User: The target is an archaeal rubrerythrin diiron-binding domain-containing protein.

Target sequence: MTETDQANQVLAKALKMERFRYNFFSLLEEQADDAETRMLFSQIAAEEGKHCDLFTLELELMGEEIIDETDYKSEGTFGMGVTKIARKGPSMVLLYAILVKRRIIDFYIASVDKINNSWTKMFISELIGHEEKHVRMLREKLAKVQSAV

Starting minibinder: MAERDDSGLTPEQRARFLRLYDAYFVRGAPPLKRKRPLPAAPGLSIEDFDSAEDYFDARVDELLKDV

Model: All structures and outcomes here come from comparing computed models of the interface, not from measurements.

User: The binder's Phe56 nestles among target residues including Phe20, Phe24 and Phe78, its Arg59 grazes target Phe20, and its Val60 meets target Phe20 and Arg103. Might Phe56Leu, Arg59Tyr and Val60Phe be expected to weaken binding?

Model: Yes, poorer binding is expected. On the target, Leu56 reaches only Tyr96 and Val100, Tyr59 meets Phe20 and Phe78, and Phe60 adds Met17. Bulk at position 60 may displace the binder's second helix.

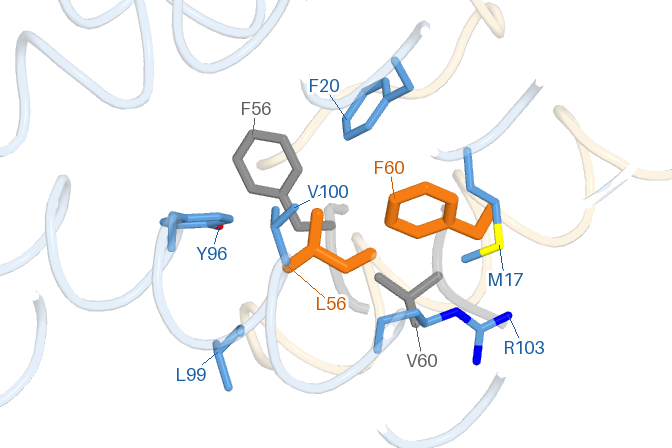
Phe56Leu and Val60Phe near target Phe20 and Tyr96, old binder overlaid on the new pose, with old side chains gray, new ones orange and target residues blue. Only one of the repeated predictions is pictured each time, with dashes for its possible hydrogen bonds; the description keeps to bonds found in a majority of the models.

User: Would Leu20Phe, Tyr24Phe and Phe56Tyr outcompete the current lead, still the starting design? Binder Leu20 and Tyr24 touch target Asp53 and Leu54; Phe56 occupies that aromatic patch.

Model: No, this variant is predicted to lose badly. It has no reliable placement, so contacts cannot explain why.

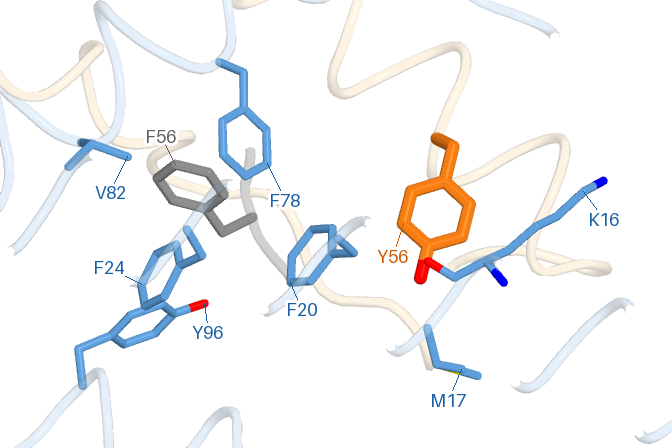
Phe56Tyr overlaid on the earlier pose, near target Phe20, Phe24 and Phe78.

User: Binder Leu32 touches target Asp53, Ile46 touches Thr77 and Met80, and Ala52 touches Gly81 and Ile85. Is predicted binding worse after Leu32Arg, Ile46Leu and Ala52Ser?

Model: Yes, it is modelled as far worse. Packing against target Asp53, Met80 and Gly81 disappears, suggesting a looser fit in several places.

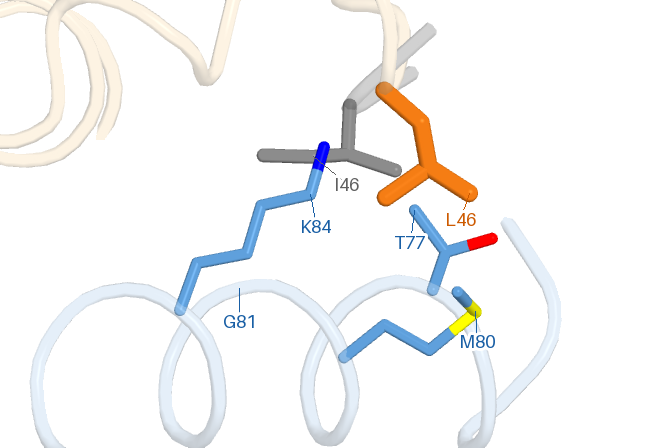
Ile46Leu near target Thr77 and Met80.

User: Binder Arg14 rests on target Trp119, while the Leu32 and Lys65 backbones hydrogen-bond to target Asp53 and Lys13. Should we expect poorer binding from Arg14Gln, Leu32Pro and Lys65Glu?

Model: No, predicted binding is similar, and the current lead stays. Gln14 retains target Trp119. Both backbone bonds vanish, perhaps offset by new ones to target Lys50 and Tyr22.

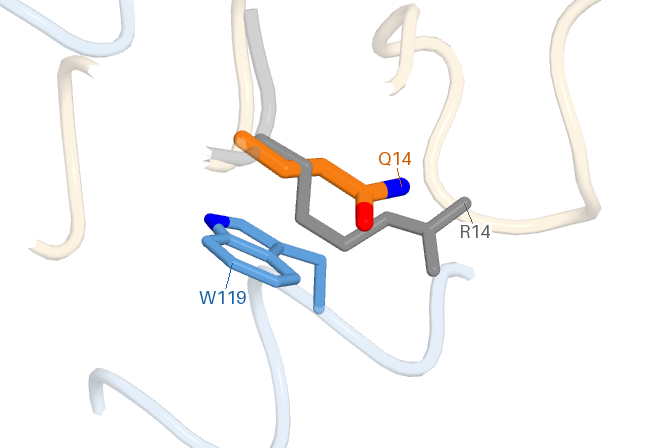
Arg14Gln beside target Trp119.

User: Would Tyr24Phe, Arg36Tyr and Phe56Leu outcompete the current lead? Target Asp53 hydrogen-bonds to binder Tyr24 and forms a salt bridge with Arg36; Phe56 fills the aromatic patch.

Model: Yes, the predictions favor this variant, making it the current lead. Tyr36 preserves packing on target Tyr22, Gly49 and Cys52 and hydrogen-bonds to Asp53 and the Gly49 backbone. Phe24 retains its packing, while Leu56 touches fewer residues. A hydroxyl-bearing ring plausibly suits the partly polar site around position 36, though no swap earns sole credit.

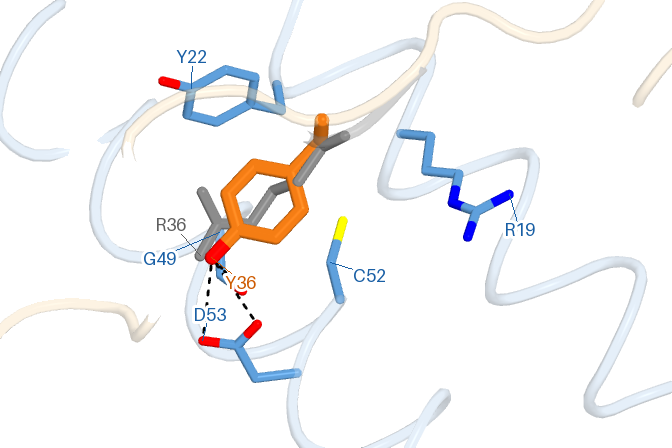
Arg36Tyr near target Tyr22, Gly49 and Asp53.

User: Binder Arg16 grazes target Leu57, Ala40 shares a backbone hydrogen bond with Glu69, and Arg59 touches target Phe20, Phe78 and Ser74. Is predicted binding worse after Arg16Glu, Ala40Pro and Arg59Tyr?

Model: No, better binding is predicted, and all three join the current lead. Glu16 rests against target Leu57, Pro40 against Glu69 and Asp71, and Tyr59 against Phe20 and Phe78. Proline sacrifices the backbone bond but may stiffen the loop, while tyrosine may suit its aromatic neighbors.

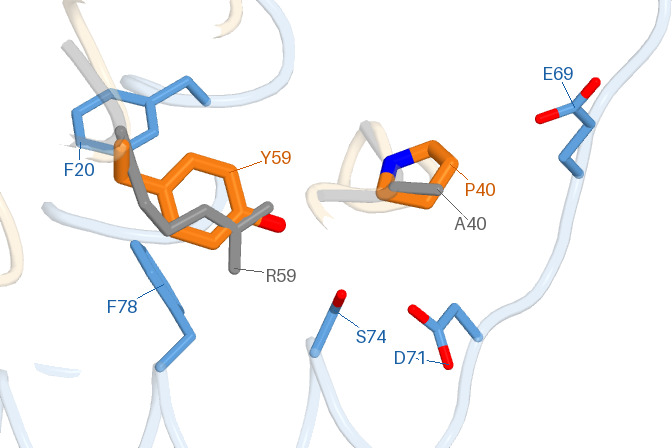
Arg59Tyr and Ala40Pro near target Phe20, Phe78, Glu69 and Asp71.

User: Binder Tyr36 bonds to target Gly49 and Asp53, Leu38 touches Glu75 and Phe78, and Lys65 grazes Lys13. Might Tyr36Trp, Leu38Glu and Lys65Gln be expected to weaken binding?

Model: Yes, poorer binding is expected. Glu38 bonds to target Ser74 and the Gln65 backbone to Lys13, but Trp36 lacks tyrosine's hydroxyl bonds, which may matter more.

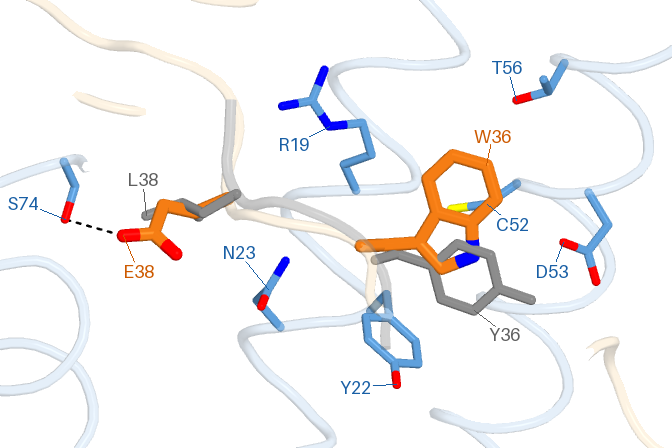
Tyr36Trp and Leu38Glu near target Tyr22, Asp53 and Ser74.

User: Would Leu9Phe, Pro31Ser and Asp57Glu beat the current lead? Binder Leu9 touches target Leu61 and Met62, Pro31 touches Ala46, Gly49 and Lys50, and Asp57 bonds to Tyr96.

Model: No, a heavy loss is predicted. Phe9 adds target Glu58, Ser31 loses Ala46, and Glu57 trades the side-chain bond for a salt bridge to Arg103. Removing proline may loosen the loop.

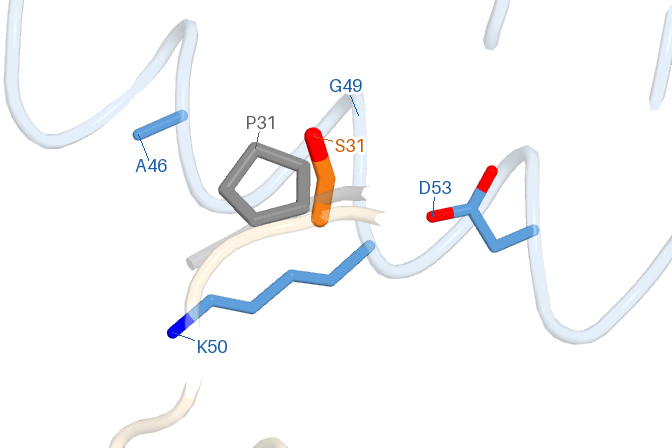
Pro31Ser near target Ala46, Gly49 and Lys50.

User: Binder Arg14 pairs with target Glu58, Leu32 touches Asp53, and Tyr55 bonds to Thr77 and Phe78. Is modelled binding worse after Arg14Ala, Leu32Lys and Tyr55Met?

Model: Yes, far worse binding is predicted. Losing those polar anchors could contribute, but no dependable arrangement emerges to check.

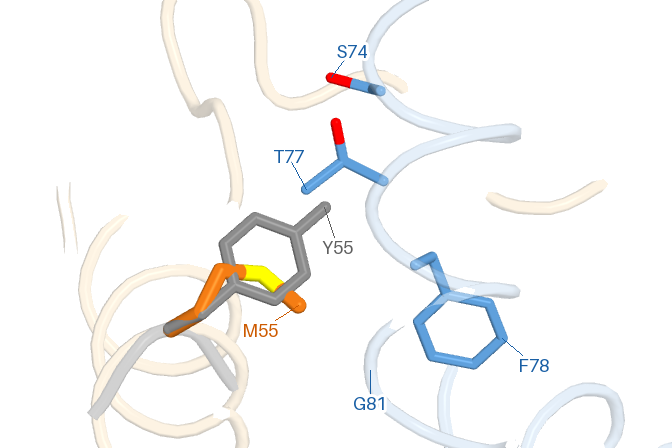
Tyr55Met near target Thr77 and Phe78.

User: Should Ser7Arg, Tyr36Leu and Leu56Lys be expected to weaken binding? Binder Ser7 bonds to target Asn117 and Tyr36 to Gly49 and Asp53, while Leu56 touches Phe78, Ile85 and Tyr96.

Model: Yes, much poorer binding is expected. Arg7 pairs with target Glu58, but Leu36 loses both hydroxyl bonds and Lys56 shifts to target Met80 and Lys84. Charge probably suits the hydrophobic patch poorly.

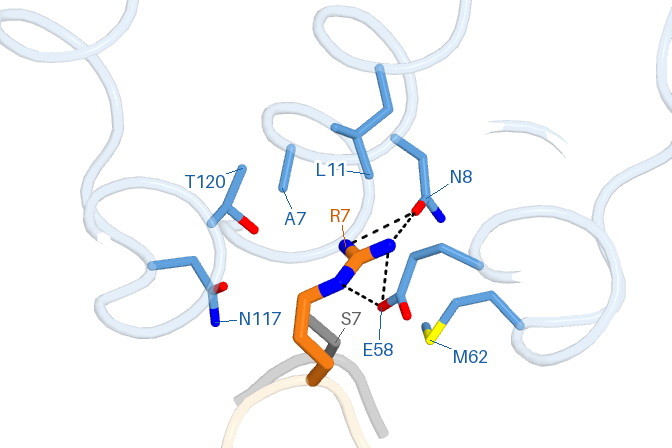
Ser7Arg near target Asn8, Glu58 and Asn117.

User: Binder Asp6 bonds to target Asn117 and Ser118, Leu20 touches Leu54, and Tyr21 touches Leu54 and His130. Would Asp6Arg, Leu20Met and Tyr21Phe outcompete the current lead?

Model: No, it is predicted to fall far behind. Met20 keeps its neighbors, Phe21 exchanges target His130 for Glu126, and Arg6 loses every hydrogen bond there, possibly the main cost.

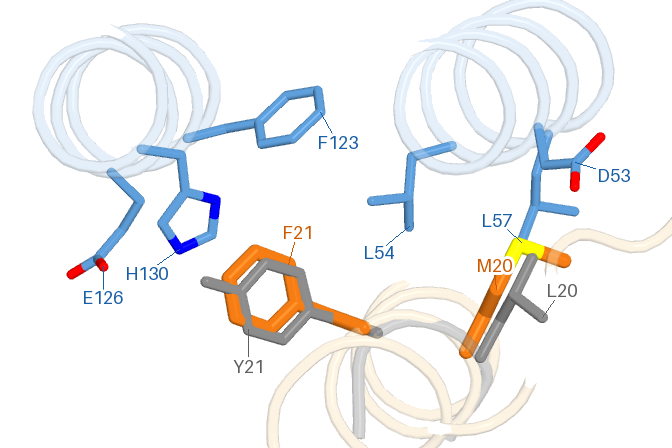
Tyr21Phe and Leu20Met near target Leu54, Glu126 and His130.

User: Binder Gln13 touches target Leu61, Phe17 lies against Leu54, Trp119 and Phe123, and Leu64 meets target Lys13, Met17 and Phe107. Is predicted binding worse after Gln13Trp, Phe17Met and Leu64Gly?

Model: Yes, the predicted drop is large. Binder Trp13 and Met17 preserve their contacts, but Gly64 hardly reaches the target. Glycine removes packing and may fray the helix.

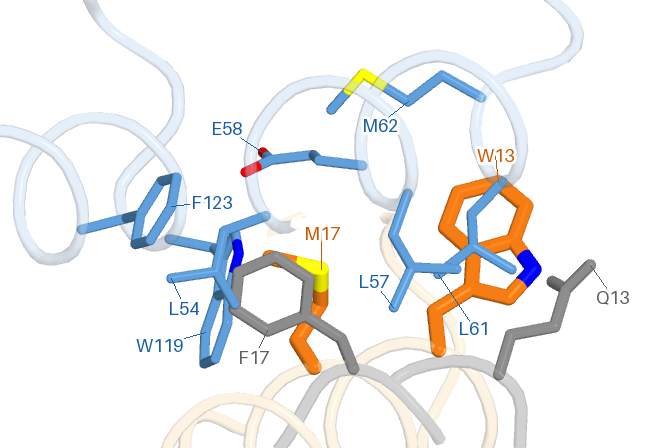
Phe17Met and Gln13Trp near target Leu61, Trp119 and Phe123.

User: Might Leu9Phe, Gln13Tyr and Leu32Ala be expected to weaken binding? Binder Leu9 and Gln13 touch target Leu61, and Leu32 holds Asp53.

Model: Yes, far poorer binding is expected. Tyr13 keeps target Leu61, but Phe9 only skims the surface and Ala32 has no lasting contact, suggesting both loops sit less snugly.

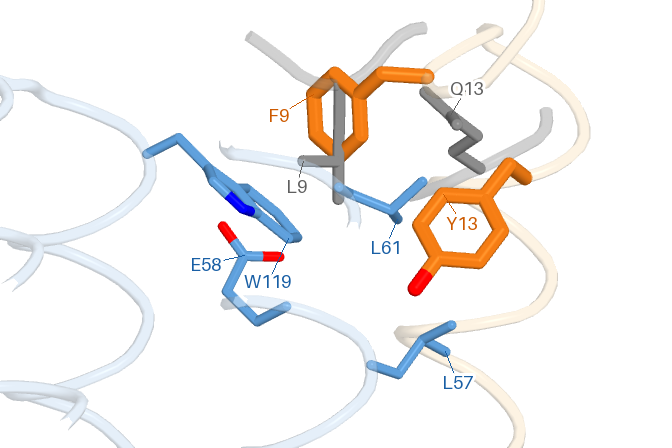
Leu9Phe and Gln13Tyr near target Leu61 and Trp119, old binder overlaid on the new pose.

User: Binder Phe24 covers target Lys50, Asp53 and Leu54, Lys33 grazes Asp53, and Val60 meets target Met17, Phe20 and Arg103. Would Phe24Ser, Lys33Arg and Val60Phe beat the current lead?

Model: No, it is predicted to lose heavily. Arg33 and Phe60 gain no partners, while Ser24 retains only target Lys50, probably leaving the first helix underpacked.

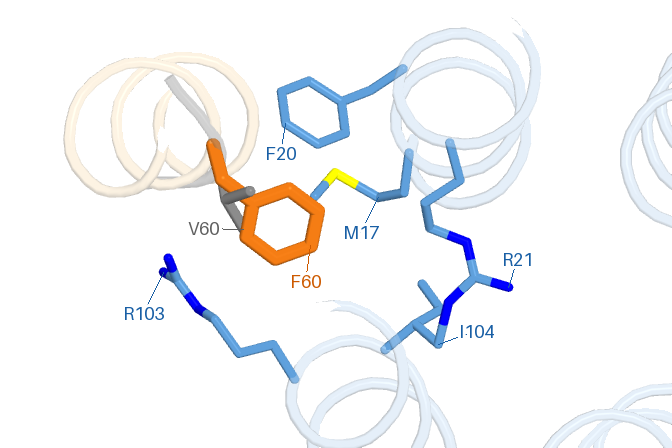
Val60Phe near target Met17, Phe20 and Arg103.

User: Is predicted binding worse after Phe24Leu, Leu32Phe and Leu38Arg? Binder Phe24 and Leu32 both touch target Asp53, and Leu38 touches Asn23, Ser74, Glu75 and Phe78.

Model: Yes, it is modelled as much worse. Leu24 loses target Asp53, Phe32 merely brushes it, and Arg38 loses Ser74. Shape, beyond hydrophobicity, seems important around Asp53.

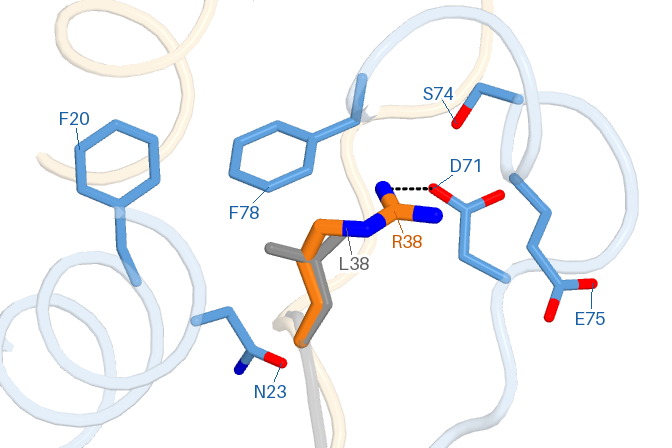
Leu38Arg near target Asn23, Glu75 and Phe78.

User: Binder Phe25 and Pro31 touch target Lys50, and Asp57 bonds to Tyr96 and Arg103. Should we expect poorer binding from Phe25Tyr, Pro31Glu and Asp57Lys?

Model: Yes, a steep decline is expected, with no trustworthy placement. Repulsion between binder Lys57 and target Arg103 is one guess.

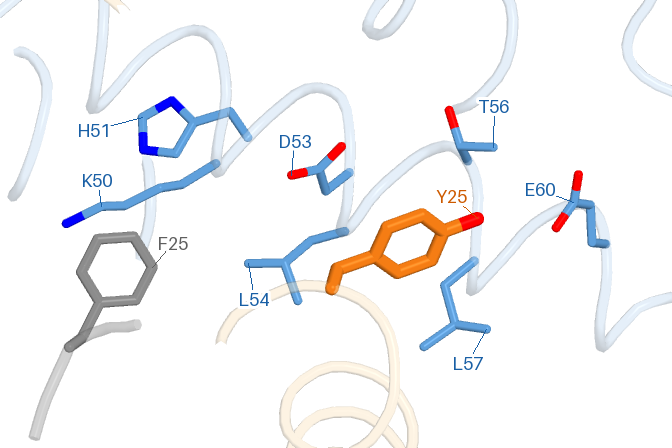
Phe25Tyr overlaid on the earlier pose, near target Lys50 and Leu54.

User: Would Pro31Glu, Pro40Lys and Leu64Met outcompete the current lead? Binder Pro31 covers target Ala46, Gly49 and Lys50, Pro40 meets Glu69 and Asp71, and Leu64 reaches Lys13 and Phe107.

Model: No, it trails badly in the predictions. Lys40 keeps its partners, but Glu31 leaves its patch and Met64 exchanges target Lys13 and Phe107 for Arg103. Lost packing probably contributes.

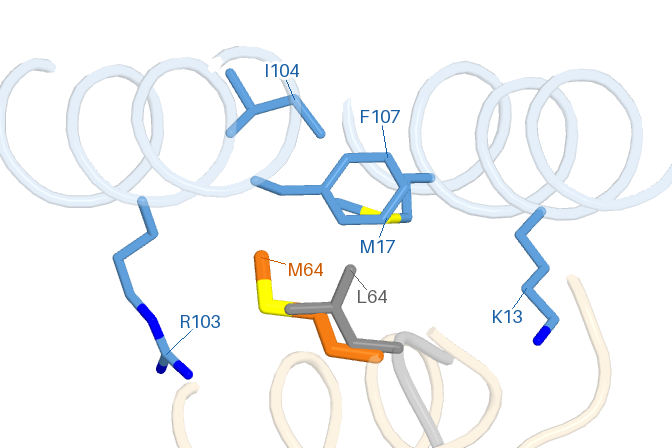
Leu64Met near target Met17, Arg103 and Phe107.

User: Binder Phe17, Leu20 and Tyr21 surround target Leu54. Is modelled binding worse after Phe17Val, Leu20Val and Tyr21Ile?

Model: Yes, far worse binding is predicted, without a reliable structure to inspect. Smaller, beta-branched side chains may weaken both helix and packing.

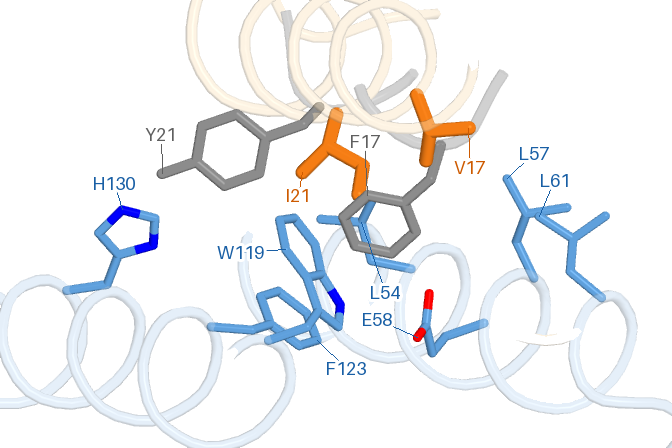
Phe17Val and Tyr21Ile overlaid on the earlier pose, near target Leu54 and Phe123.

User: Binder Phe25 touches target Lys50, Leu54 and His130, Tyr36 bonds to Gly49 and Asp53, and Asp61 pairs with Arg103. Might Phe25Trp, Tyr36Phe and Asp61Glu be expected to weaken binding?

Model: Yes, poorer binding is expected. Trp25 adds target Glu47 and His51, but Phe36 lacks the hydroxyl bonds and Glu61 loses the salt bridge, plausibly outweighing that gain.

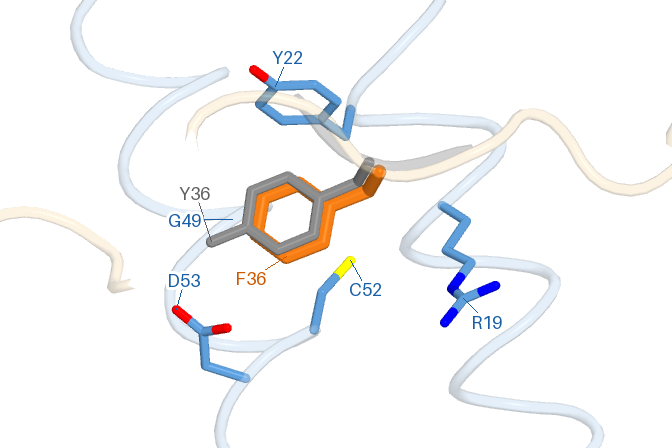
Tyr36Phe near target Tyr22, Gly49 and Asp53.

User: Which design is best overall?

Model: The one carrying Arg16Glu, Tyr24Phe, Arg36Tyr, Ala40Pro, Phe56Leu and Arg59Tyr. Its interface is confidently modelled, and its predicted binding is far better than the starting design's.

Its sequence: MAERDDSGLTPEQRAEFLRLYDAFFVRGAPPLKRKYPLPPAPGLSIEDFDSAEDYLDAYVDELLKDV

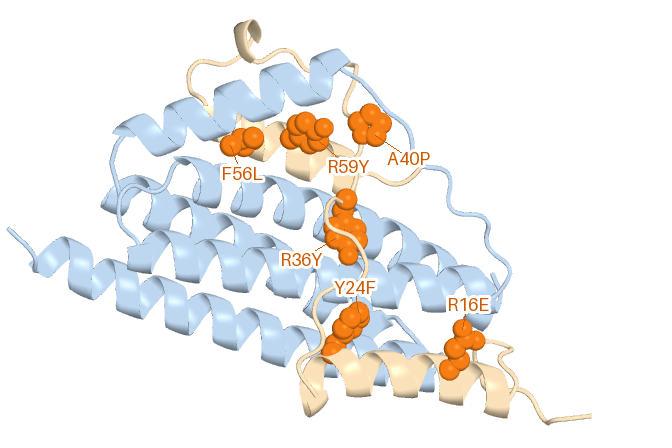
The whole final complex, target pale blue and binder pale orange, with side chains changed from the start as orange spheres.

User: What does this target want from a binder?

Model: Because swaps come in groups, individual preferences are inferences. The predictions favor large hydrophobic side chains on the binder's first helix, with Phe17, Leu20, Tyr21, Phe24 and Phe25 surrounding target Leu54.

In the binder's loops, they favor prolines at 31 and 40, leucines at 9 and 38, Asp6 bonding to target Ser118, and Tyr36, whose hydroxyl reaches target Gly49 and Asp53.

On the second helix, they favor tyrosines at 55 and 59 against target Phe78, aliphatic side chains at 56, 60 and 64, and short acidic ones at 57 and 61 near target Tyr96 and Arg103.

They disfavor variants that shrink the first helix's hydrophobic face, replace binder Pro31 or Tyr36, or put charge at 56, a bulky ring at 60 or glycine at 64.